# Mutating a helical minibinder against WfgD

The target was UDP-Glc:alpha-D-GlcNAc-diphosphoundecaprenol beta-1,3-glucosyltransferase WfgD, from Actinomycetota.

Target sequence: MNPSPTVSICVPAFNAERTIDASIASALEQSFGDFECLIVDNASTDKTVDRVLAIEDPRVRLLRNPSNCGPIANHNRCIAHARGTLIQFLHSDDRLLPDCLERLVPAFSDHRVGLAFARRRLESSDPTLKEAIGTLHTPLEPLDHVNDGKAIVRRYVERGSRGNWIGEPTSVMIRRSALQLVGGFDARQKSYSDMELWLRILSRFDAAWVDAELSVRVQHEDTLTAHYEDTDEAWLDRLWILTGLAHDRNLDRRTRFKAWQQWTVAVLKKIVRSQQAARGMRRPRIEQLIQHVRQSLIWDATRPTAQLSS

Starting binder sequence: MDEVFDKAVELDATPEEFTNALIDYALEYVDNGGASDEDYDEFIKELDKLFEKFEEWFIKKLDR

Modelled complex:
């Protein structure tokens, strides 16, 4: 009879032979010990799996995907197979600091808390990138230990519904039952699947803030482009976020209206600008976009975010 | 653009129907040569004004 662990440390992994040992070691060295470390390997072609199999710790559990299903689906497989009451993601090239679980777990004694987040230490050779990422939480200040989730969502919409104000998955612990209620990561997202999920959780649950560095995030040279916010991918990521916010009946009517207005303005701007900008959508893609957009206005019985529990 | 908002109110359109009508309006606007920076700025200015004008009507539709 093995009771469920308090925490599942979830490690989605793909071709991580150079970093996976350090990442898993950081999980096994946590001061809080009641956890499983679940690695879901996304059909790696390097020595990633060999390195995981060499670890002799009974808390380590390895699942292997038969083929590469992409990073979003791999995160969702972690959620689907996690046994813990709480989920702590750990990217295979990030690390947890030794007191990460010890500091985050107690926040969940408050049943209103659906996620808990903290600062992360940034490692990067590019000081410009480190500076930009290091100011992540500023729009939320001042932060209390427990913050009203709907108030965070309301402020996010009031400020234009852009950016990730909470953090990447490694810096966030999540109540597993909140994920069962709202669903997992939305595979339609290219870069903002994390913030999109946080917003869905925060429309129903509160957020705990721990003002400490509890993880290390490593930035790679290919993490940001100078033009991401001008890309069709960024526009579409935001469009899906706005669609969800506009239809979320847990949010007040004014917040939903503002999301709908931002959605409409974003679409109409894109249509009108399509002939002006070399970087805008080309005319043939506008027709495809319009079909996609009109489909997203239907209340979402087919929405991928229900994949975990529908 | 006023005509799209006025028609939506007259026909008691759903939010989806209203938004689709605005998309159709924008496509026609582009097809009729509305693509200069001045045209874009004017389009956005009028759109913002009309959203403000019809805010209460639109919010009530979101409850349905």
């Amino acid at each position: 009879m093995n009771p469920s662990p308090t925490v599942s440390i979830c490690v989605p992994a793909f071709n991580a032979e150079r970093t996976i040992d350090a990442s898993i070691a950081s999980a096994l060295e946590q001061s809080f010990g009641d956890f499983e470390c679940l690695i879901v390997d996304n059909a790696s072609t390097d020595k990633t799996v060999d390195r995981v199999l060499a670890i002799e710790d009974p808390r380590v559990r390895l699942l292997r995907n038969p083929s590469n299903c992409g990073p979003i689906a791999n995160h969702n497989r972690c959620i689907a197979h996690a046994r813990g009451t709480l989920i702590q993601f750990l990217h295979s090239d990030d690390r947890l600091l030794p007191d990460c679980l010890e500091r985050l777990v107690p926040a969940f004694s408050d049943h209103r808390v659906g996620l808990a987040f903290a600062r992360r230490r940034l490692e990067s050779s590019d000081p410009t990138l480190k500076e930009a990422i290091g100011t992540l939480h500023t729009p939320l200040e001042p932060l209390d230990h427990v913050n009203d989730g709907k108030a965070i969502v309301r402020r996010y919409v009031e400020r234009g519904s852009r950016g990730n104000w909470i953090g990447e998955p490694t810096s966030v612990m999540i109540r597993r039952s909140a994920l069962q209620l709202v669903g997992g990561f939305d595979a339609r997202q290219k870069s903002y699947s994390d913030m999109e999920l946080w917003l869905r959780i925060l429309s129903r649950f509160d957020a705990a803030w721990v003002d400490a560095e509890l993880s290390v995030r490593v930035q790679h040279e290919d993490t940001l482009t100078a033009h991401y916010e001008d890309t069709d991918e960024a526009w579409l990521d935001r469009l899906w976020i706005l669609t969800g916010l506009a239809h979320d009946r847990n949010l007040d009517r004014r917040t939903r209206f503002k999301a709908w207005q931002q959605w409409t303005v974003a679409v109409l701007k894109k249509i009108v600008r399509s002939q002006q900008a070399a970087r805008g959508m080309r005319r043939p893609r506008i027709e495809q976009l319009i079909q996609h957009v009109r489909q997203s206005l239907i209340w979402d019985a087919t929405r991928p975010t229900a994949q975990l529990s529908s | 653009m006023d005509e799209v908002f006025d028609k939506a109110v007259e026909l008691d359109a759903t939010p989806e129907e209203f938004t689709n009508a605005l998309i159709d309006y924008a496509l026609e606007y582009v097809d009729n040569g509305g693509a200069s920076d001045e045209d874009y700025d004017e389009f956005i200015k009028e759109l913002d004004k009309l959203f403000e004008k019809f805010e209460e009507w639109f919010i009530k539709k979101l409850d349905r």

All structures and binding changes here came from a model's predictions, not from measurements.

## Round 1: I59K+R64E

The I59K+R64E pair was expected to enhance affinity over the starting design. I59, late in binder helix 3, had rested against target R253 and F257, while the terminal R64 had only grazed target R249. Neither replacement held a steady contact.

Swapping arginine for glutamate near this arginine-rich patch may have eased charge repulsion, though the two mutations were not separated. The double mutant became the working design.

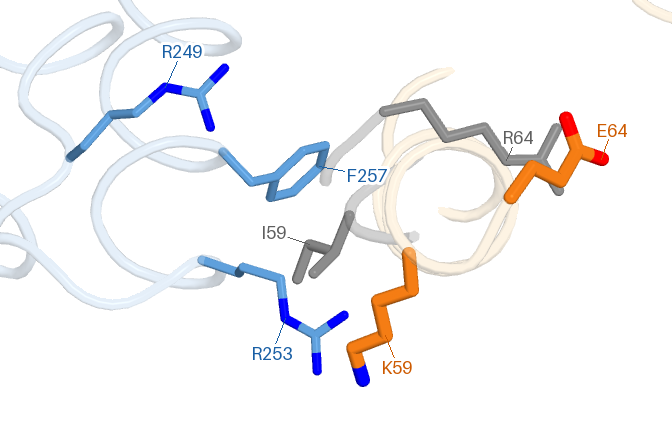
I59K+R64E near target R249, R253 and F257, with old side chains in gray, new ones in orange and target residues in blue. These views use one predicted model apiece and draw its polar contacts as dashes; the text counts only contacts that most of the models share.

## Round 2: F43I

Computed binding went down sharply with F43I. From helix 3, the phenylalanine had covered target L268 and V272, and the variant could not be placed reliably on the target. Isoleucine is also hydrophobic, but its shorter, branched shape probably could not fill the ring's space. F43 stayed.

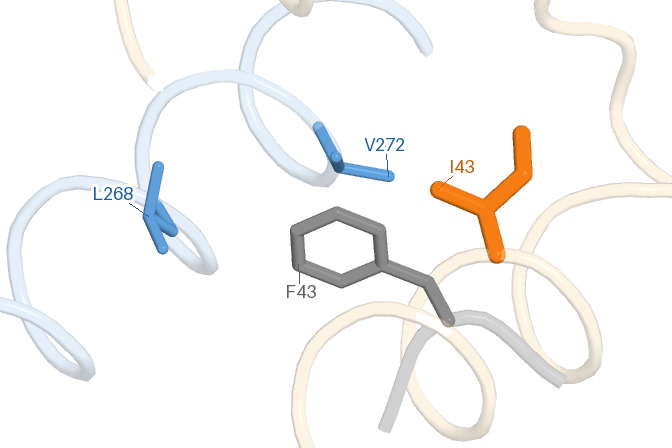
F43I beside target L268 and V272.

## Round 3: L11A+F54M

Together, L11A+F54M were expected to reduce affinity. L11 in binder helix 1 had leaned on target L308, a contact alanine did not maintain. Position 54 in helix 3 only brushed target F257, before and after. Elsewhere, binder V30 shifted from target Q276 to V272, and binder G34 lost its backbone hydrogen bond to Q276.

The lost leucine contact was a plausible cause, but neither mutation could be blamed alone. Both were dropped.

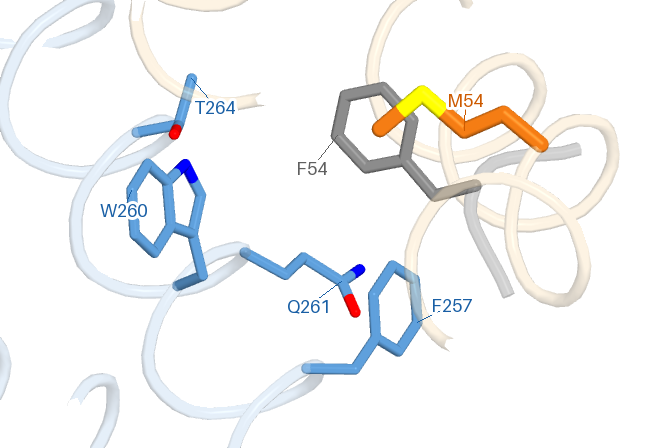
F54M with target F257, W260, Q261 and T264.

## Round 4: T19I+F54A

With T19I+F54A, computed binding went up. T19 in helix 2 had hydrogen-bonded to target W260 and touched W263 and T264. Isoleucine gave up that bond and lay against both tryptophans. A54 lost the marginal contact with target F257. Binder V30 regained target V272, while binder P15, L22 and I23 lost contact with target W260, L268 and I271, respectively.

A nonpolar side chain may have suited the tryptophan rings better, although trimming position 54 could also have contributed. Both mutations entered the working design.

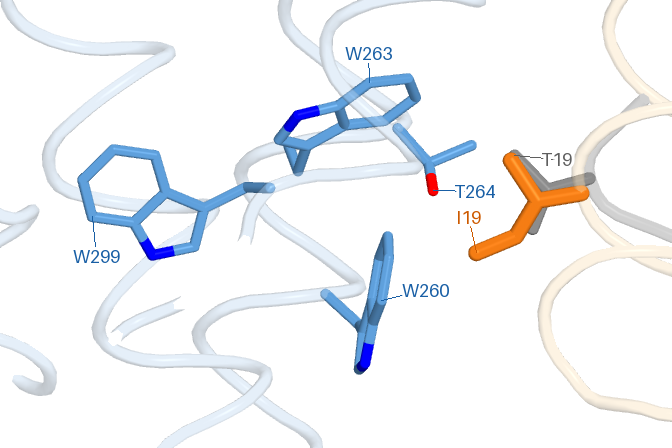
T19I among target W260, W263, T264 and W299.

## Round 5: F51I+F58H

F51I+F58H was expected to reduce affinity greatly. Both rings had projected from helix 3, F51 onto target F257, Q261 and T264, and F58 onto F257 and W260. No dependable bound arrangement emerged for the variant. Shrinking one side chain and making the other more polar probably disrupted the aromatic cluster around target F257. Neither mutation was kept.

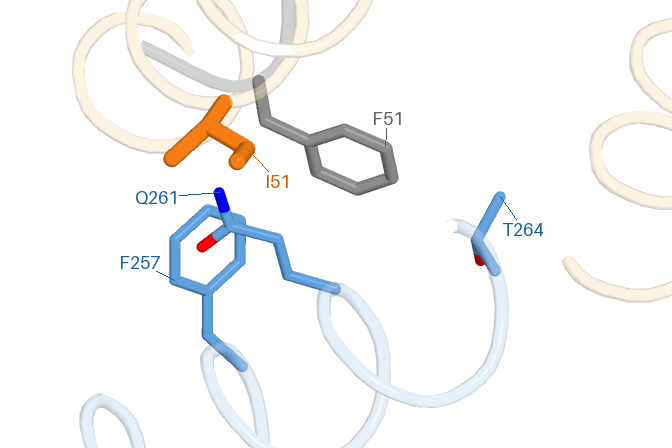
F51I overlaid on the earlier design's pose, with target F257, Q261 and T264.

## Round 6: Y40D+E55V

Computed binding fell steeply for Y40D+E55V. Near the start of helix 3, Y40 had lain across target K269, V272 and R273, and farther along, E55 had touched target F257. The variant's position on the target was too uncertain to read new contacts.

Aspartate might look attractive beside lysine and arginine, but it offers little surface for their hydrocarbon stems or for valine. Valine at 55 also removed a negative charge near target arginines. Either could have mattered, and the pair was discarded.

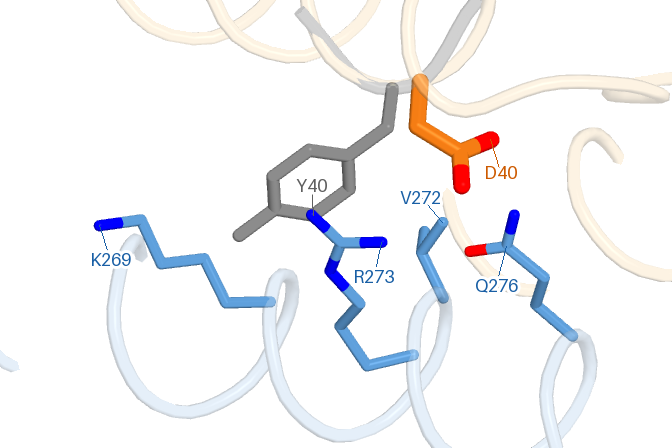
Y40D superimposed on the earlier design's pose, with target K269, V272, R273 and Q276.

## Round 7: L47K

A large drop in computed binding followed L47K. The leucine, midway along helix 3, had nestled against target V265 and L268, and the lysine variant gave no convincing complex. The likely problem was the cost of burying a charge against nonpolar side chains. The working design retained L47.

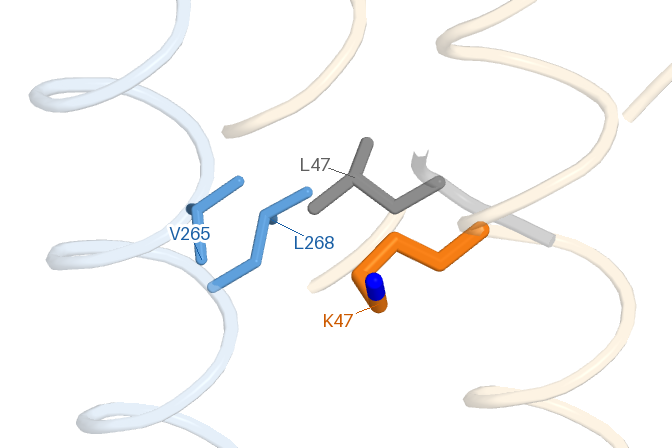
L47K facing target V265 and L268.

## Round 8: F51D+D63E

The combination F51D+D63E was expected to reduce affinity severely. F51 had contacted target F257, Q261 and T264, while D63 in the binder's tail had formed salt bridges with target R253 and R256. The prediction did not settle on a trustworthy binding mode.

D63E preserved the charge, whereas F51D put a small acid in place of an interface ring. That made F51D the stronger suspect, consistent with round 5, though neither round isolated position 51. Both mutations were left behind.

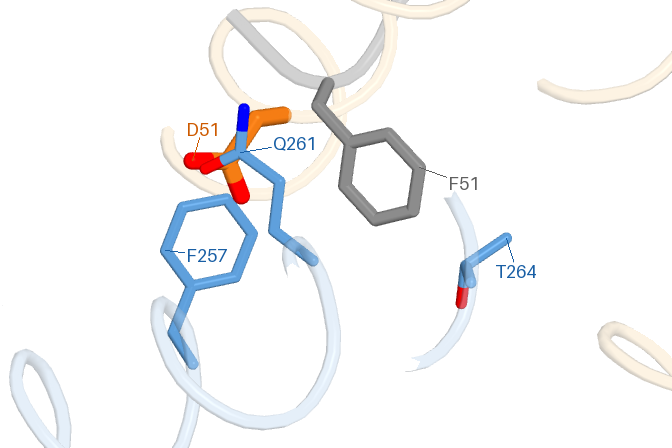
F51D placed on the earlier design's pose, beside target F257, Q261 and T264.

## Round 9: K59I

K59I, a return to the starting residue, was expected to enhance affinity. Although K59 had lacked steady contacts in round 1, in the current working design it lay against target R253, R254 and F257. Isoleucine touched the same residues. Nearby, binder L62 gained contact with target R253 and lost backbone hydrogen bonds to R249 and R256.

Isoleucine presumably covered the ring and arginine stems without bringing another positive charge. This also suggested that R64E had driven the gain in round 1, albeit in a different background. I59 was carried forward.

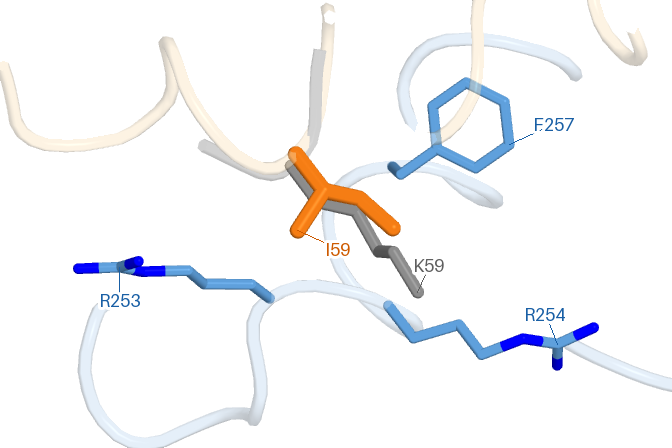
K59I against target R253, R254 and F257.

## Round 10: E55F

E55F sent computed binding far down. The glutamate in helix 3 had formed a salt bridge with target R254 while touching F257, and phenylalanine kept only the F257 contact. Binder I59 also lost target R254, and binder D63 lost its salt bridge to target R256, although binder E16 gained contact with target W260.

Charge pairing appeared to be worth more here than extra hydrophobic surface, so E55 remained.

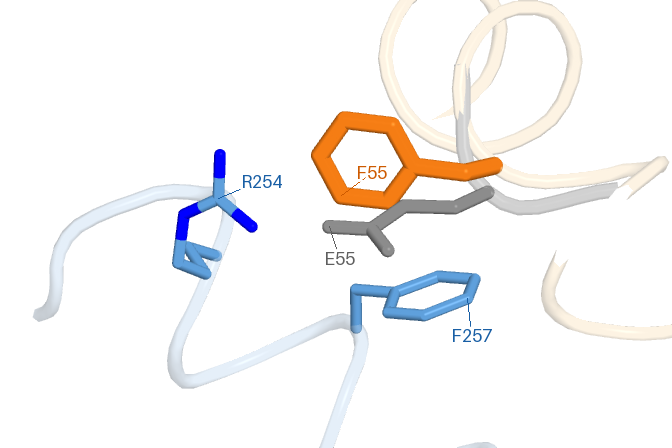
E55F next to target R254 and F257.

## Round 11: I44W+E55L

For I44W+E55L, the expected result was a major reduction in affinity. I44 in helix 3 had sat against target K269, and E55 had engaged target R254 and F257. The variant had no reliable docked structure.

Leucine could not supply the salt bridge, echoing E55F, and tryptophan may have been too bulky at 44. Their separate costs were unknown, and neither was adopted.

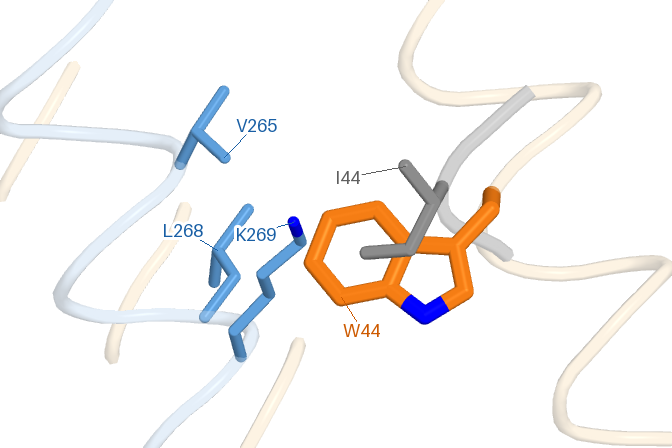
I44W with target V265, L268 and K269.

## Round 12: D37T+Y40V

Computed binding was essentially unchanged by D37T+Y40V. At the start of helix 3, D37 had formed a salt bridge with target R273, whereas threonine only skimmed Q276. V40 retained the tyrosine's contacts with target V272 and R273 but lost K269. Meanwhile, binder I44 picked up target V265, and binder D48 hydrogen-bonded to target Q261.

Those gains may have offset the losses. Position 40 apparently could manage with a smaller nonpolar residue, at least in this pairing. The working design stayed as it was.

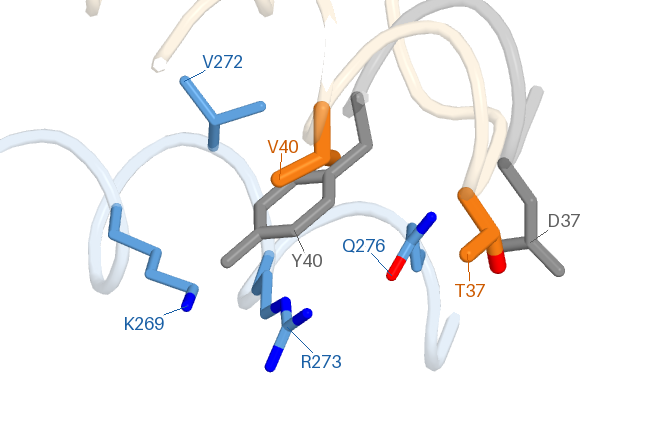
D37T+Y40V near target K269, V272, R273 and Q276.

## Round 13: F58L

F58L was expected to reduce affinity substantially. Near the end of helix 3, phenylalanine had spanned target F257 and W260, but leucine reached only F257. Binder L22 and I23 gained contact with target L268, and binder L62 traded its contact with target R253 for a backbone hydrogen bond to R249.

This single mutation showed that position 58 mattered in its own right, probably because the ring reached the tryptophan. F58 was retained.

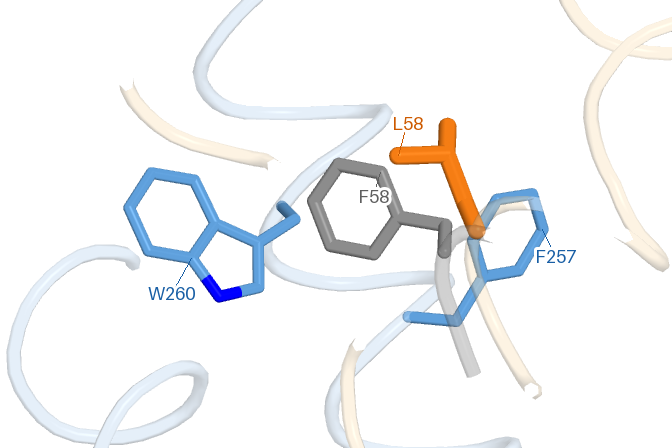
F58L alongside target F257 and W260.

## Round 14: L27I

With L27I, computed binding held about level. L27 in helix 2 had rested on target I271, while isoleucine made only glancing contact with I271 and R294. The looser fit cost little, suggesting that this was a minor contact. The mutation was not taken forward.

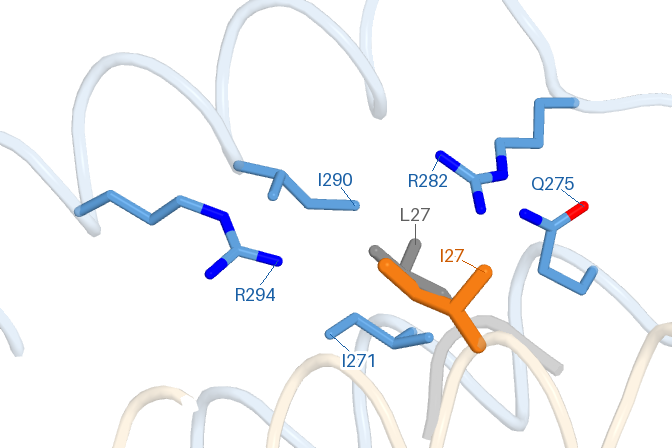
L27I with target I271, Q275, R282, I290 and R294.

## Round 15: L47Y+L62P

Computed binding went down heavily with L47Y+L62P. Tyrosine kept the leucine's contacts with target V265 and L268 and added Q261 and T264. In the tail, L62 had leaned on target R253 and F257, but proline scarcely reached R253. Binder F51, F58 and I59 lost target T264, W260 and F257, respectively. New contacts from binder E16 to target H247 and W260, and from the I59 backbone to target R253, did not compensate.

Tyrosine may have crowded F51, or proline may have distorted the end of helix 3. The pair was set aside.

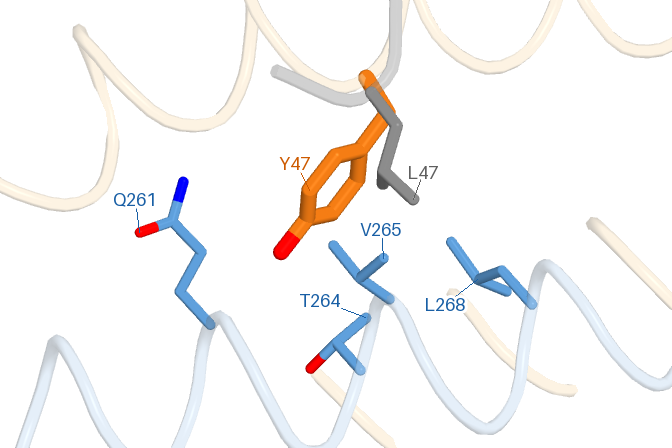
L47Y among target Q261, T264, V265 and L268.

## Round 16: A35L

A35L was expected to leave affinity much the same. In the loop between helices 2 and 3, alanine had just brushed target Q276. Leucine contacted Q276 and R279 and made a backbone hydrogen bond to Q276. The contacts did not explain why this brought no gain, and A35 stayed.

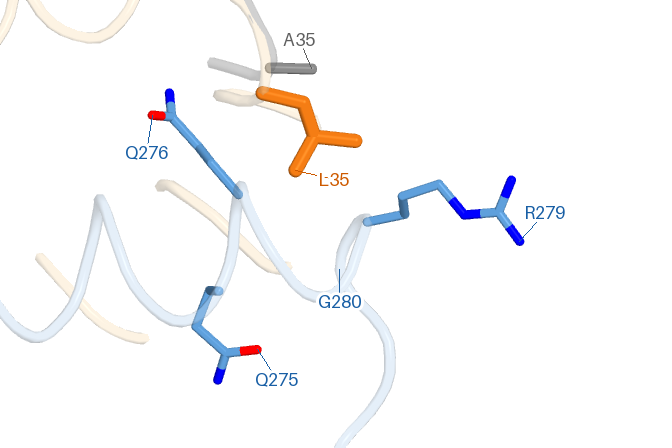
A35L near target Q275, Q276, R279 and G280.

## The resulting design: T19I+F54A+R64E

The best design overall was the working design from round 9, which differed from the start by T19I+F54A+R64E. Its computed binding was far above that of the start, and its interface was predicted with confidence.

Final binder sequence: MDEVFDKAVELDATPEEFINALIDYALEYVDNGGASDEDYDEFIKELDKLFEKAEEWFIKKLDE

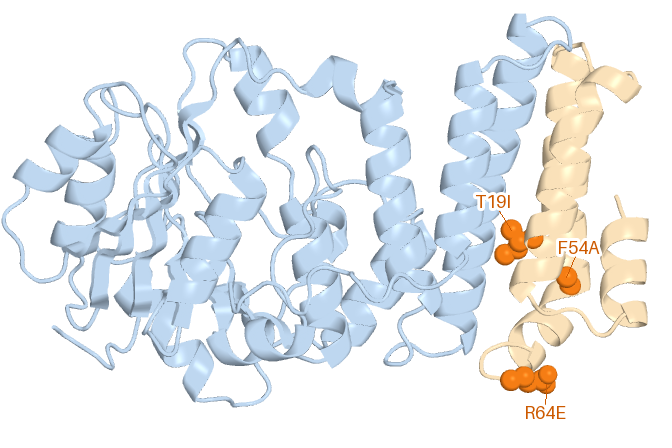
The whole final complex, with the target in pale blue, the binder in pale orange and side chains that differ from the start as orange spheres.

## What this target wanted from a binder

The predictions favored a closely fitted hydrophobic stripe on binder helix 3: phenylalanine at 43 against target L268 and V272, leucine at 47 against V265 and L268, and phenylalanines at 51 and 58 around F257, with the latter reaching W260. The evidence for position 51 came only from paired mutations. On helix 2, isoleucine at 19 against target W260 and W263 was favored when accompanied by F54A.

Beside the target's arginine-rich patch, the predictions preferred glutamate at binder position 55 for pairing with target R254, isoleucine over lysine at 59, and an acidic tail. Binder positions 27, 35, 37 and 40 tolerated some substitution, with no predicted benefit.

The changes to avoid were smaller aliphatic residues at 43 or 58, a positive charge at 47, and a hydrophobic replacement for E55. Paired mutations also argued for caution with replacing F51, or with introducing aspartate at 40, bulky rings at 44 or 47, or proline at 62.